Changes to a minibinder for a cyclic nucleotide-binding domain-containing protein

The target was a cyclic nucleotide-binding domain-containing protein from Sphingobacteriaceae.

Target sequence: MNNLAAALHAFSPLNAQAIEDLGKSSMSRQFAKGEVISEAGRICRHLYFLQQGLVKLYFDNGDKEFVMRFFSEESIFTGLDSYISETSSTYSIMALEPATVHSISRSRMEQLCVQHHCIETAFRKFISMAAFNMMGRVSEMLEEEAAARYDSFIRAHAALMQRISLGDLAAYLGITQVSLSRIRGKR

Starting binder sequence: MSEVVRIVASLFSRIRRKAKRRGFRRRGDFGFLLKHLGKFVPVLEHFFPRERRVIRRLWRRFRRR

This is the structural model for those sequences.
């Protein structure tokens, strides 16, 4: 499972023609570490698949940065609010490692959904899950105990610990780096 | 009751309960969460048109508190 079609197929089966048409419509691009893939304040017009690397989805509230999600290999990602509403994105997306990203334009995705009901079904299931995951992040950020939020992250995402900075983890947990260092020191 | 409506209602209930337990003394904490939660309600409305009115009502009720 190493392309957009395969990732969508996992949500709902795609027929052979749909897989081929998705492949023909996708473009591959390399991003350097620290390179912005999609910028807040602009309209996000692409759906992305992460073949290799790690990215963060984040925003700035004027005072500090918050990381909503990390995405690793085989993930589909986009500025979901902006992609669907066609309004300015709340979020930026940045490569945290050198990344190979496949993209397809929203307009081409829409054409493929009209042409192939199976693509529309898979896309709807993916988007529903993505929306629930983003809303679930709000619930996770509200967990009263910061140590509990850290412990939950380690249990769910242990492999990411060697790949993300402490600054980005602190921004994901909604705490300062000082607080994070203290929590980690007691482990 | 539709599954999406059940999931959304449950999510809003859990979020409200957790926010109350933290005793939001900083005005930005709840506003920040409302902002982000509100960005995804229209996404659900778009892909669940049969449930759109109920989802919107749940969001309006949640936001008022």
């Amino acid at each position: 499972m190493n392309n957009l079609a395969a990732a969508l197929h996992a949500f709902s089966p795609l027929n052979a023609q749909a897989i081929e048409d998705l492949g023909k419509s996708s473009m591959s691009r390399q991003f350097a570490k620290g390179e912005v893939i999609s910028e807040a304040g602009r309209i996000c017009r692409h759906l992305y698949f992460l073949q290799q690397g790690l990215v963060k989805l984040y925003f700035d509230n004027g005072d500090k940065e918050f990381v909503m999600r990390f995405f690793s290999e085989e993930s589909i990602f986009t500025g979901l609010d902006s992609y669907i509403s066609e309004t300015s994105s709340t979020y930026s997306i940045m490569a945290l490692e050198p990344a190979t990203v496949h993209s397809i334009s929203r307009s081409r995705m829409e054409q493929l959904c009209v042409q192939h009901h199976c693509i529309e079904t898979a896309f709807r299931k993916f988007i529903s899950m993505a929306a629930f995951n983003m809303m679930g992040r709000v619930s996770e950020m509200l967990e009263e105990e910061a140590a509990a939020r850290y412990d939950s992250f380690i249990r769910a995402h242990a492999a990411l610990m060697q790949r993300i900075s402490l600054g980005d983890l602190a921004a994901y947990l909604g705490i300062t780096q000082v607080s994070l260092s203290r929590i980690r020191g007691k482990r | 009751m539709s599954e999406v409506v059940r999931i959304v209602a449950s999510l809003f209930s859990r979020i409200r309960r957790k926010a109350k337990r933290r005793g939001f003394r900083r005005r930005g904490d709840f506003g920040f969460l409302l902002k982000h939660l509100g960005k995804f309600v229209p996404v659900l409305e778009h892909f669940f048109p049969r449930e759109r009115r109920v989802i919107r009502r749940l969001w309006r009720r949640f936001r008022r508190r």

All structures and binding outcomes described here were predicted by computer, and none was measured.

Trial 1. The predicted verdict on changing binder His46 to Lys was improved binding. The histidine, on the third helix, had rested against target Ile84, whereas the lysine only grazed target Ile84 and Arg124. Next door, the backbone of binder Phe47 gained a hydrogen bond to target Arg124, so the benefit may have come from how the helix end settled. This became the working design.

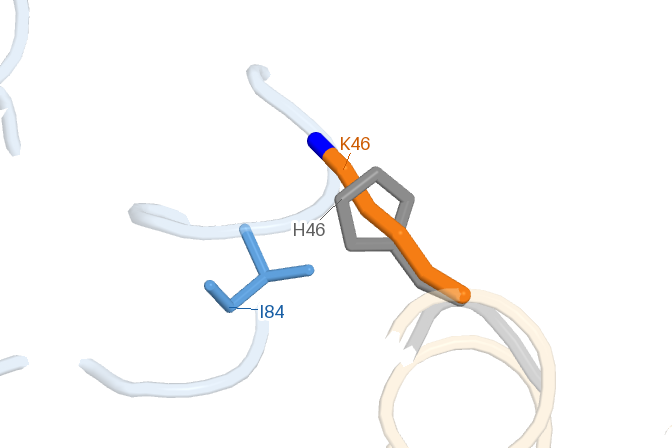
His46 to Lys, with the old side chain in gray, the new one in orange and target Ile84 in blue. Only one of the repeated predictions is pictured each time, with dashes for its possible hydrogen bonds; the text goes by what most predictions agree on, which may be fewer bonds.

Trial 2. Binding after Phe12 to Leu and Phe24 to Val was predicted to be stronger. On the first helix, Leu12 only brushed target Met135, where the ring had packed, while position 24 made no lasting contact either way. Binder Phe40 and Leu44 also left Met135, but Arg25 gained a salt bridge to target Glu144, which perhaps outweighed those losses. Neither change was tested alone, and both were kept.

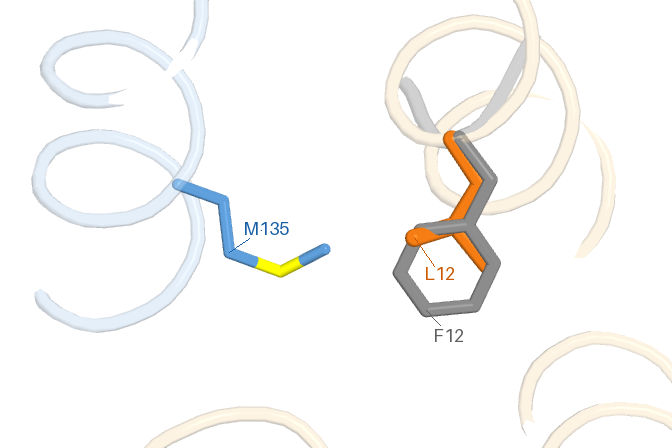
Phe12 to Leu, beside target Met135.

Trial 3. In the variant with Lys35 to Phe and Lys39 to Leu, the binder's modelled hold was far weaker. On the third helix, Phe35 made a new contact with target Thr90, and position 39 traded target Asp81 for Thr90 and Tyr91. The first helix, however, lost packing against target Phe132 and Val138 and a hydrogen bond to the Ser139 backbone. Local gains may have cost the fit elsewhere, and the pair was dropped.

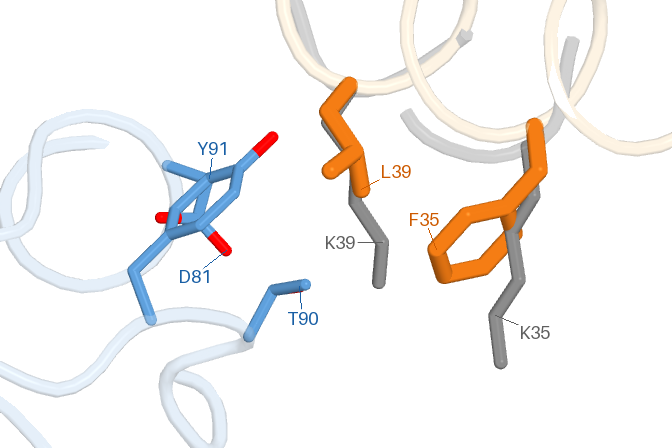
Lys35 to Phe and Lys39 to Leu, with target Asp81, Thr90 and Tyr91.

Trial 4. Put simply, Leu33 to Asn with Phe47 to Ile was predicted to make the binder stick much less tightly. Leu33 had lain against target Val138 and Leu142, but the polar asparagine hardly reached Leu142. Phe47 had nestled among target Ile84, Phe123, Arg124 and Ile127, whereas Ile47 met Leu80 and Asp81 in a different binding orientation. Altering two hydrophobic anchors on the third helix probably unseated it. Neither change was kept.

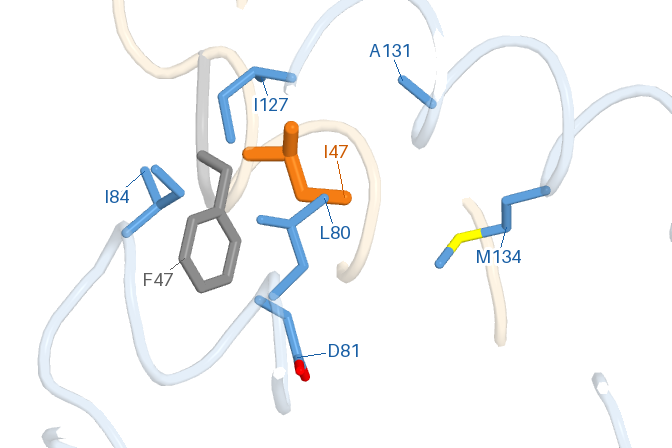
Phe47 to Ile in superimposed binders, with target Leu80, Asp81, Ile84 and Ile127.

Trial 5. For Phe40 to Met, the predicted binding outlook was neutral. In the middle of the third helix, the ring had touched target Leu80, Tyr91 and Met134. Methionine kept Met134 and exchanged the others for Asp81, Ala131 and Met135. A flexible hydrophobic chain apparently filled this largely nonpolar site about as well, but the working design retained Phe40.

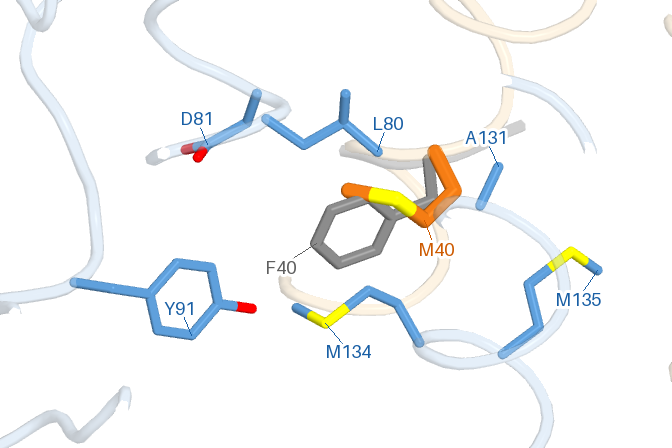
Phe40 to Met, among target Leu80, Tyr91, Met134 and Met135.

Trial 6. The computed verdict on Arg21 to Ala with Phe40 to Tyr was reduced binding. Alanine removed a salt bridge between a binder loop and target Glu144. Tyrosine preserved the ring's packing and added a hydrogen bond to target Tyr91. The lost charge pair is a plausible cause, though burying a hydroxyl can also carry a cost. Both changes were discarded.

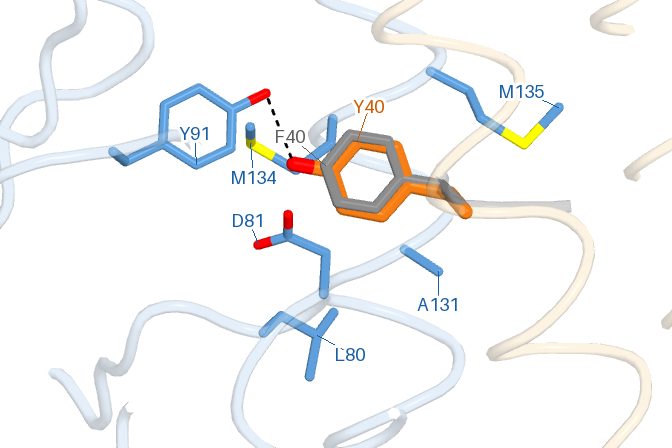
Phe40 to Tyr, with target Leu80, Tyr91 and Met134.

Trial 7. Modelled binding after Leu33 to Phe and Phe40 to Leu was far weaker. Phe33 kept target Leu142 but left Val138 for Phe59, Phe66 and Met141, while Leu40 gave up target Leu80 and Tyr91 and lay against Met134 and Met135. Binder Lys18 also lost its hydrogen bonds to target Ser139. Redistributing bulk along the third helix may have disturbed the first, and the working design stood.

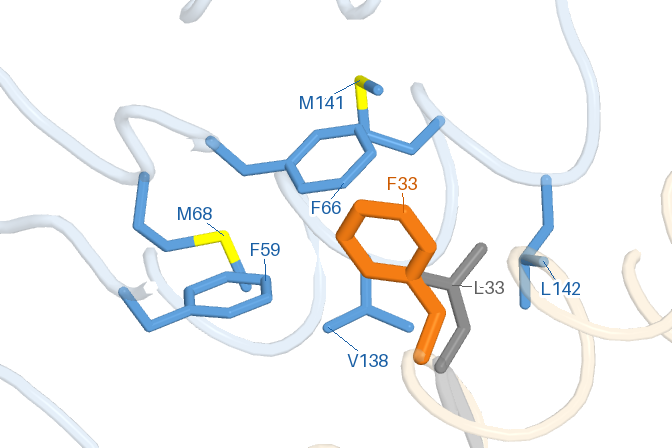
Leu33 to Phe, with target Phe59, Phe66, Val138, Met141 and Leu142.

Trial 8. In the variant combining Gly28 to Pro, Leu37 to Ala and Lys39 to Leu, the predicted hold on the target was stronger. Pro28, like the glycine, made no stable contact, but may have stiffened its loop. Position 37 shifted from target Met135 to Val138, and Leu39 again exchanged target Asp81 for Thr90 and Tyr91. Binder Arg27 took over Arg22's hydrogen bond to the target Met141 backbone, and binder Val24 settled against target Leu142 and Glu144. Leu39 had also featured in trial 3, so its effect remained unclear. All three entered the working design.

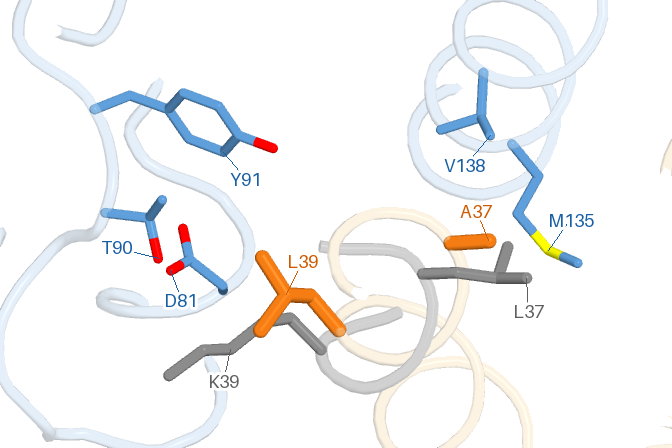
Leu37 to Ala and Lys39 to Leu, with target Asp81, Thr90, Tyr91, Met135 and Val138.

Trial 9. Lys18 to Gly with Phe32 to Leu was expected to make the binder stick less tightly. From the first helix, Lys18 had hydrogen-bonded to the side chain and backbone of target Ser139, leaned on Leu142 and formed a salt bridge with Glu143. Glycine managed only a glancing touch on Leu142. Leu32 kept target Phe59 and Asn61 and added Phe66, so the missing lysine seemed the likelier cause, despite new salt bridges elsewhere. The pair was set aside.

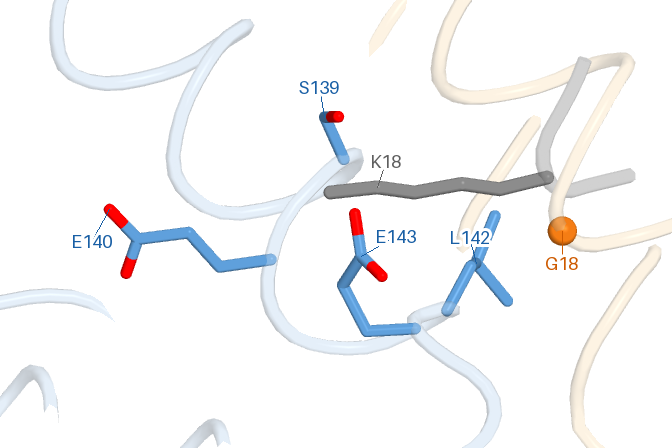
Lys18 to Gly, with target Ser139, Leu142 and Glu143.

Trial 10. For Leu34 to Val with Leu44 to Trp, the computed outlook was strongly negative. Position 34 only skimmed target Leu142 in either form. Trp44 retained target Ser128, Ala131 and Phe132 and added Met135, but binder Val4, Lys18 and Arg21 lost packing on target Phe132, Glu143 and Glu144, respectively. The large indole may have fitted poorly and shifted the binder. Neither change went forward.

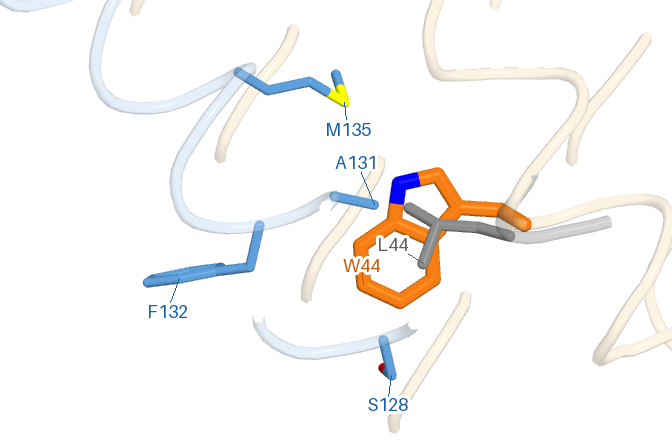
Leu44 to Trp, with target Ser128, Ala131, Phe132 and Met135.

Trial 11. The predicted verdict on Leu11 to Asp with Phe40 to Glu was greatly reduced binding. Leu11 had covered target Phe132 and Met135, and Phe40 had sat among target Leu80, Tyr91, Ala131 and Met134. The variant could not be placed reliably and was dropped. Carboxylates are costly to strip of water, and this nonpolar surface presumably offered little in return.

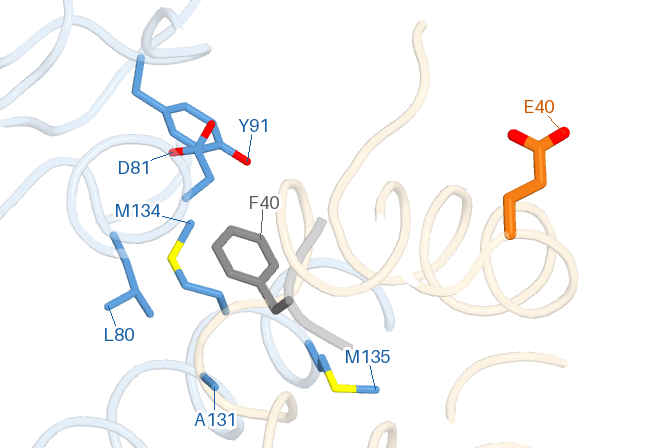
Phe40 to Glu, overlaid on the working design, with target Leu80, Tyr91, Ala131 and Met134.

Trial 12. Computed binding after Leu12 to Ser and Leu33 to His was much weaker. In the working design, Leu12 lay against target Met135, and Leu33 against target Met141 and Leu142. The variant's position was too uncertain to assign contacts. Polar replacements might have harmed the interface or the binder's own core, and both leucines stayed.

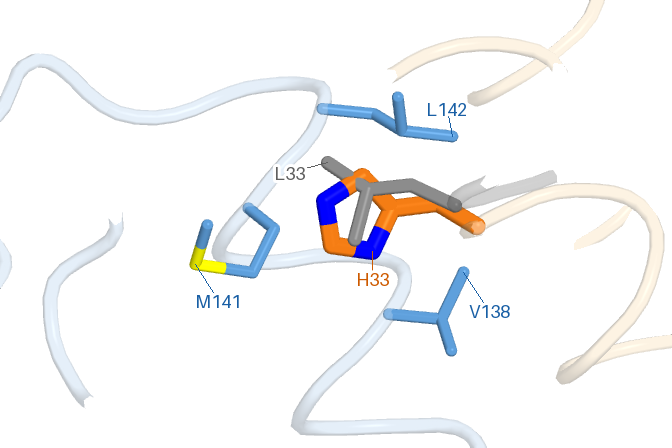
Leu33 to His, with target Val138, Met141 and Leu142.

Trial 13. In the Lys18 to Glu variant, the binder's predicted hold was far weaker. No dependable arrangement emerged, but this change did isolate the lysine that had bonded to target Ser139 and Glu143. Reversing its charge would put an acid near target Glu140, Glu143 and Glu144, probably adding repulsion to the loss of those bonds. Lys18 was retained.

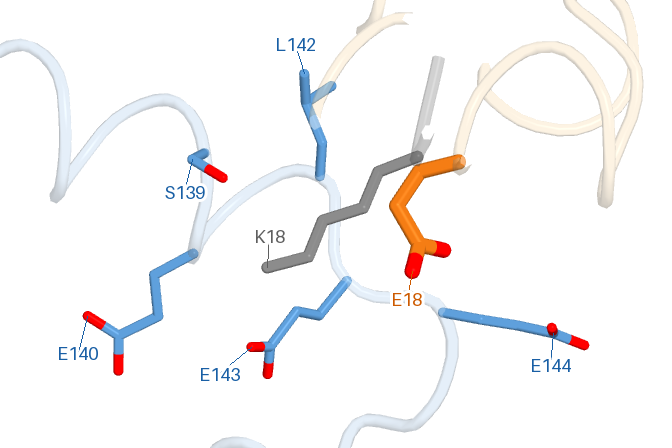
Lys18 to Glu, with target Ser139, Glu140, Glu143 and Glu144.

Trial 14. Put simply, Arg27 to Thr made the binder stick far less tightly in the prediction. This loop arginine had donated a hydrogen bond to the backbone of target Met141, despite lying near the like charge of target Arg149. Threonine was probably too short to do the same, although the modelled complex was too uncertain to confirm it. The arginine stayed.

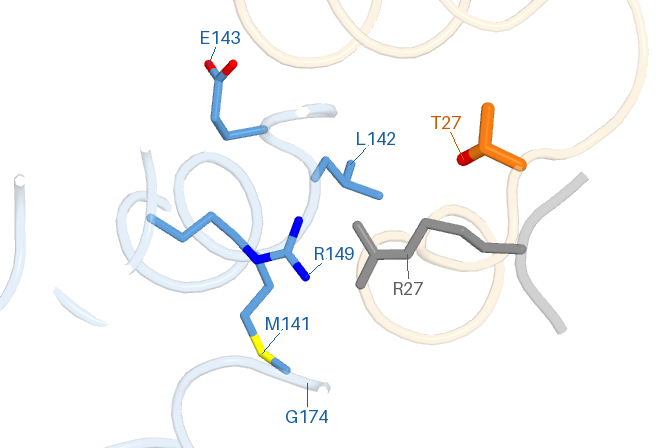
Arg27 to Thr, overlaid on the working design, with target Met141 and Arg149.

Trial 15. For Lys18 to Trp with Phe32 to Ile, the modelled outlook was strongly negative. The variant had no trustworthy placement. Tryptophan could not supply the lysine's charge to target Glu143, and isoleucine removed the ring that had met target Phe59 and Asn61. The result fitted the apparent need for Lys18, although Ile32 may have contributed. Both changes were rejected.

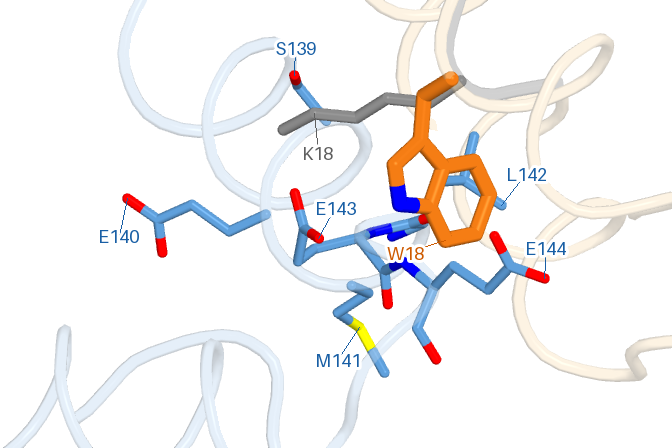
Lys18 to Trp, overlaid on the working design, with target Ser139, Leu142 and Glu143.

Trial 16. The computed verdict on Asp29 to Arg was sharply reduced binding. At the start of the third helix, the aspartate had rested on target Phe66. Arginine lost that contact and brought positive charge close to target Arg149. With binder Arg27 already nearby, repulsion was a reasonable explanation, and Asp29 remained.

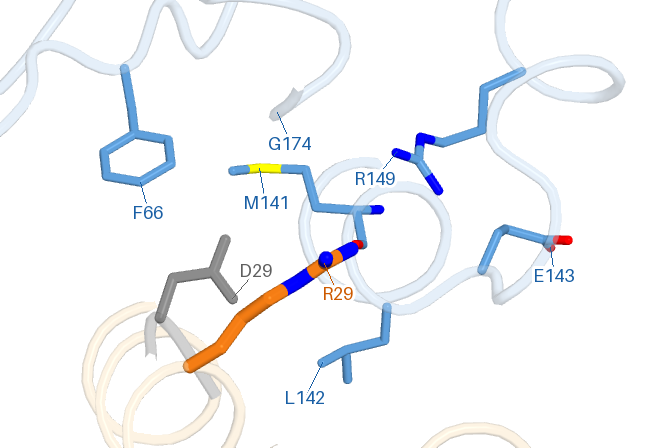
Asp29 to Arg, with target Phe66 and Arg149.

Trial 17. Binding after Leu11 to Ile and Phe48 to His was predicted to be stronger. Ile11 kept the leucine's contacts with target Phe132 and Met135. In the loop beyond the third helix, His48 replaced simple packing against target Ser128 with a hydrogen bond, plausibly a better match for a hydroxyl. Binder Phe40 gained target Asp81 and Met135, although Leu12 left Met135 and Lys18 lost its salt bridge. The credit could not be divided, and both changes joined the working design.

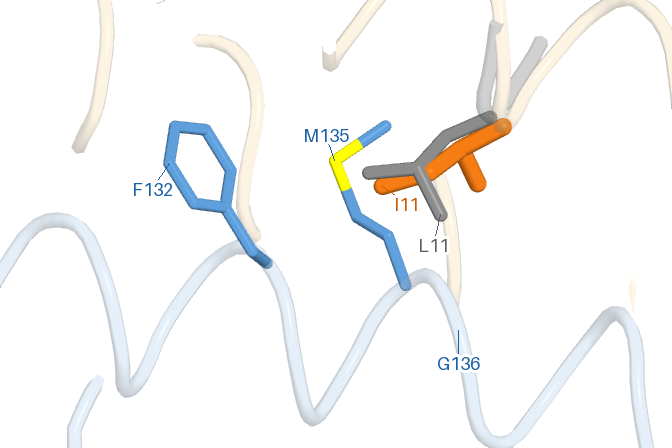
Leu11 to Ile, with target Phe132, Met135 and Gly136.

Trial 18. In the Leu44 to Phe variant, the modelled hold on the target was far weaker. Leucine had spanned target Ser128, Ala131 and Phe132, but phenylalanine kept only Ala131. Farther away, binder Arg21 lost its salt bridge to target Glu144. Together with trial 10, this suggested that a bulky, rigid ring did not suit the site. Leu44 stayed.

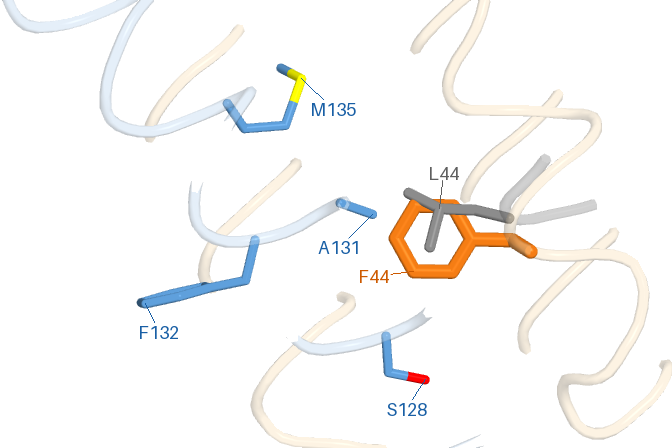
Leu44 to Phe, with target Ser128, Ala131 and Phe132.

The best design was the one from trial 17, predicted to bind far better than the start and with a confidently modelled interface. It carried Leu11 to Ile, Phe12 to Leu, Phe24 to Val, Gly28 to Pro, Leu37 to Ala, Lys39 to Leu, His46 to Lys and Phe48 to His.

Final binder sequence: MSEVVRIVASILSRIRRKAKRRGVRRRPDFGFLLKHAGLFVPVLEKFHPRERRVIRRLWRRFRRR

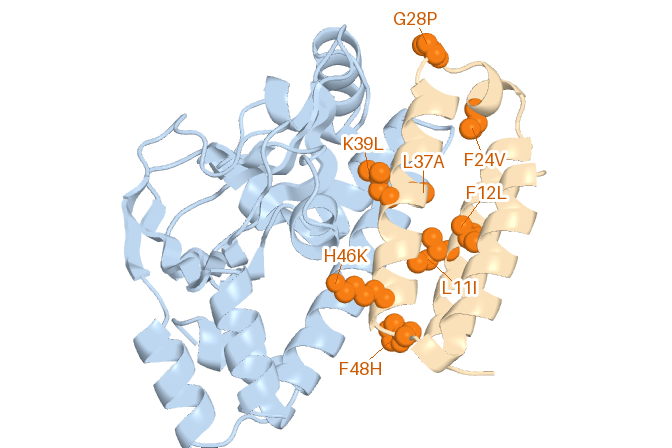
The whole final complex, with the target in pale blue, the binder in pale orange and the changed side chains as orange spheres.

The predictions favored a hydrophobic face along the target helix from Phe123 to Leu142 and its neighbours. Binder Val4, Ile7 and Ile11 covered target Phe132, Leu33 met target Met141 and Leu142, and Phe47 lay by target Ile84 and Ile127. Binder position 40 accepted Phe or Met, while position 44 did best as leucine. Pro28, Ala37 and Leu39 were supported only as a group.

Around that face, the predictions favored polar side chains with the reach to make specific bonds, most clearly binder Lys18 to target Ser139 and binder Arg27 to the target Met141 backbone. Binder Arg21 against target Glu144 and His48 against target Ser128 also looked useful, though neither was tested alone. The predictions argued against an acid at 18, a positive charge at 29 and aromatic bulk at 44 and, from paired changes only, against polar residues at 33 or acids at 11 and 40.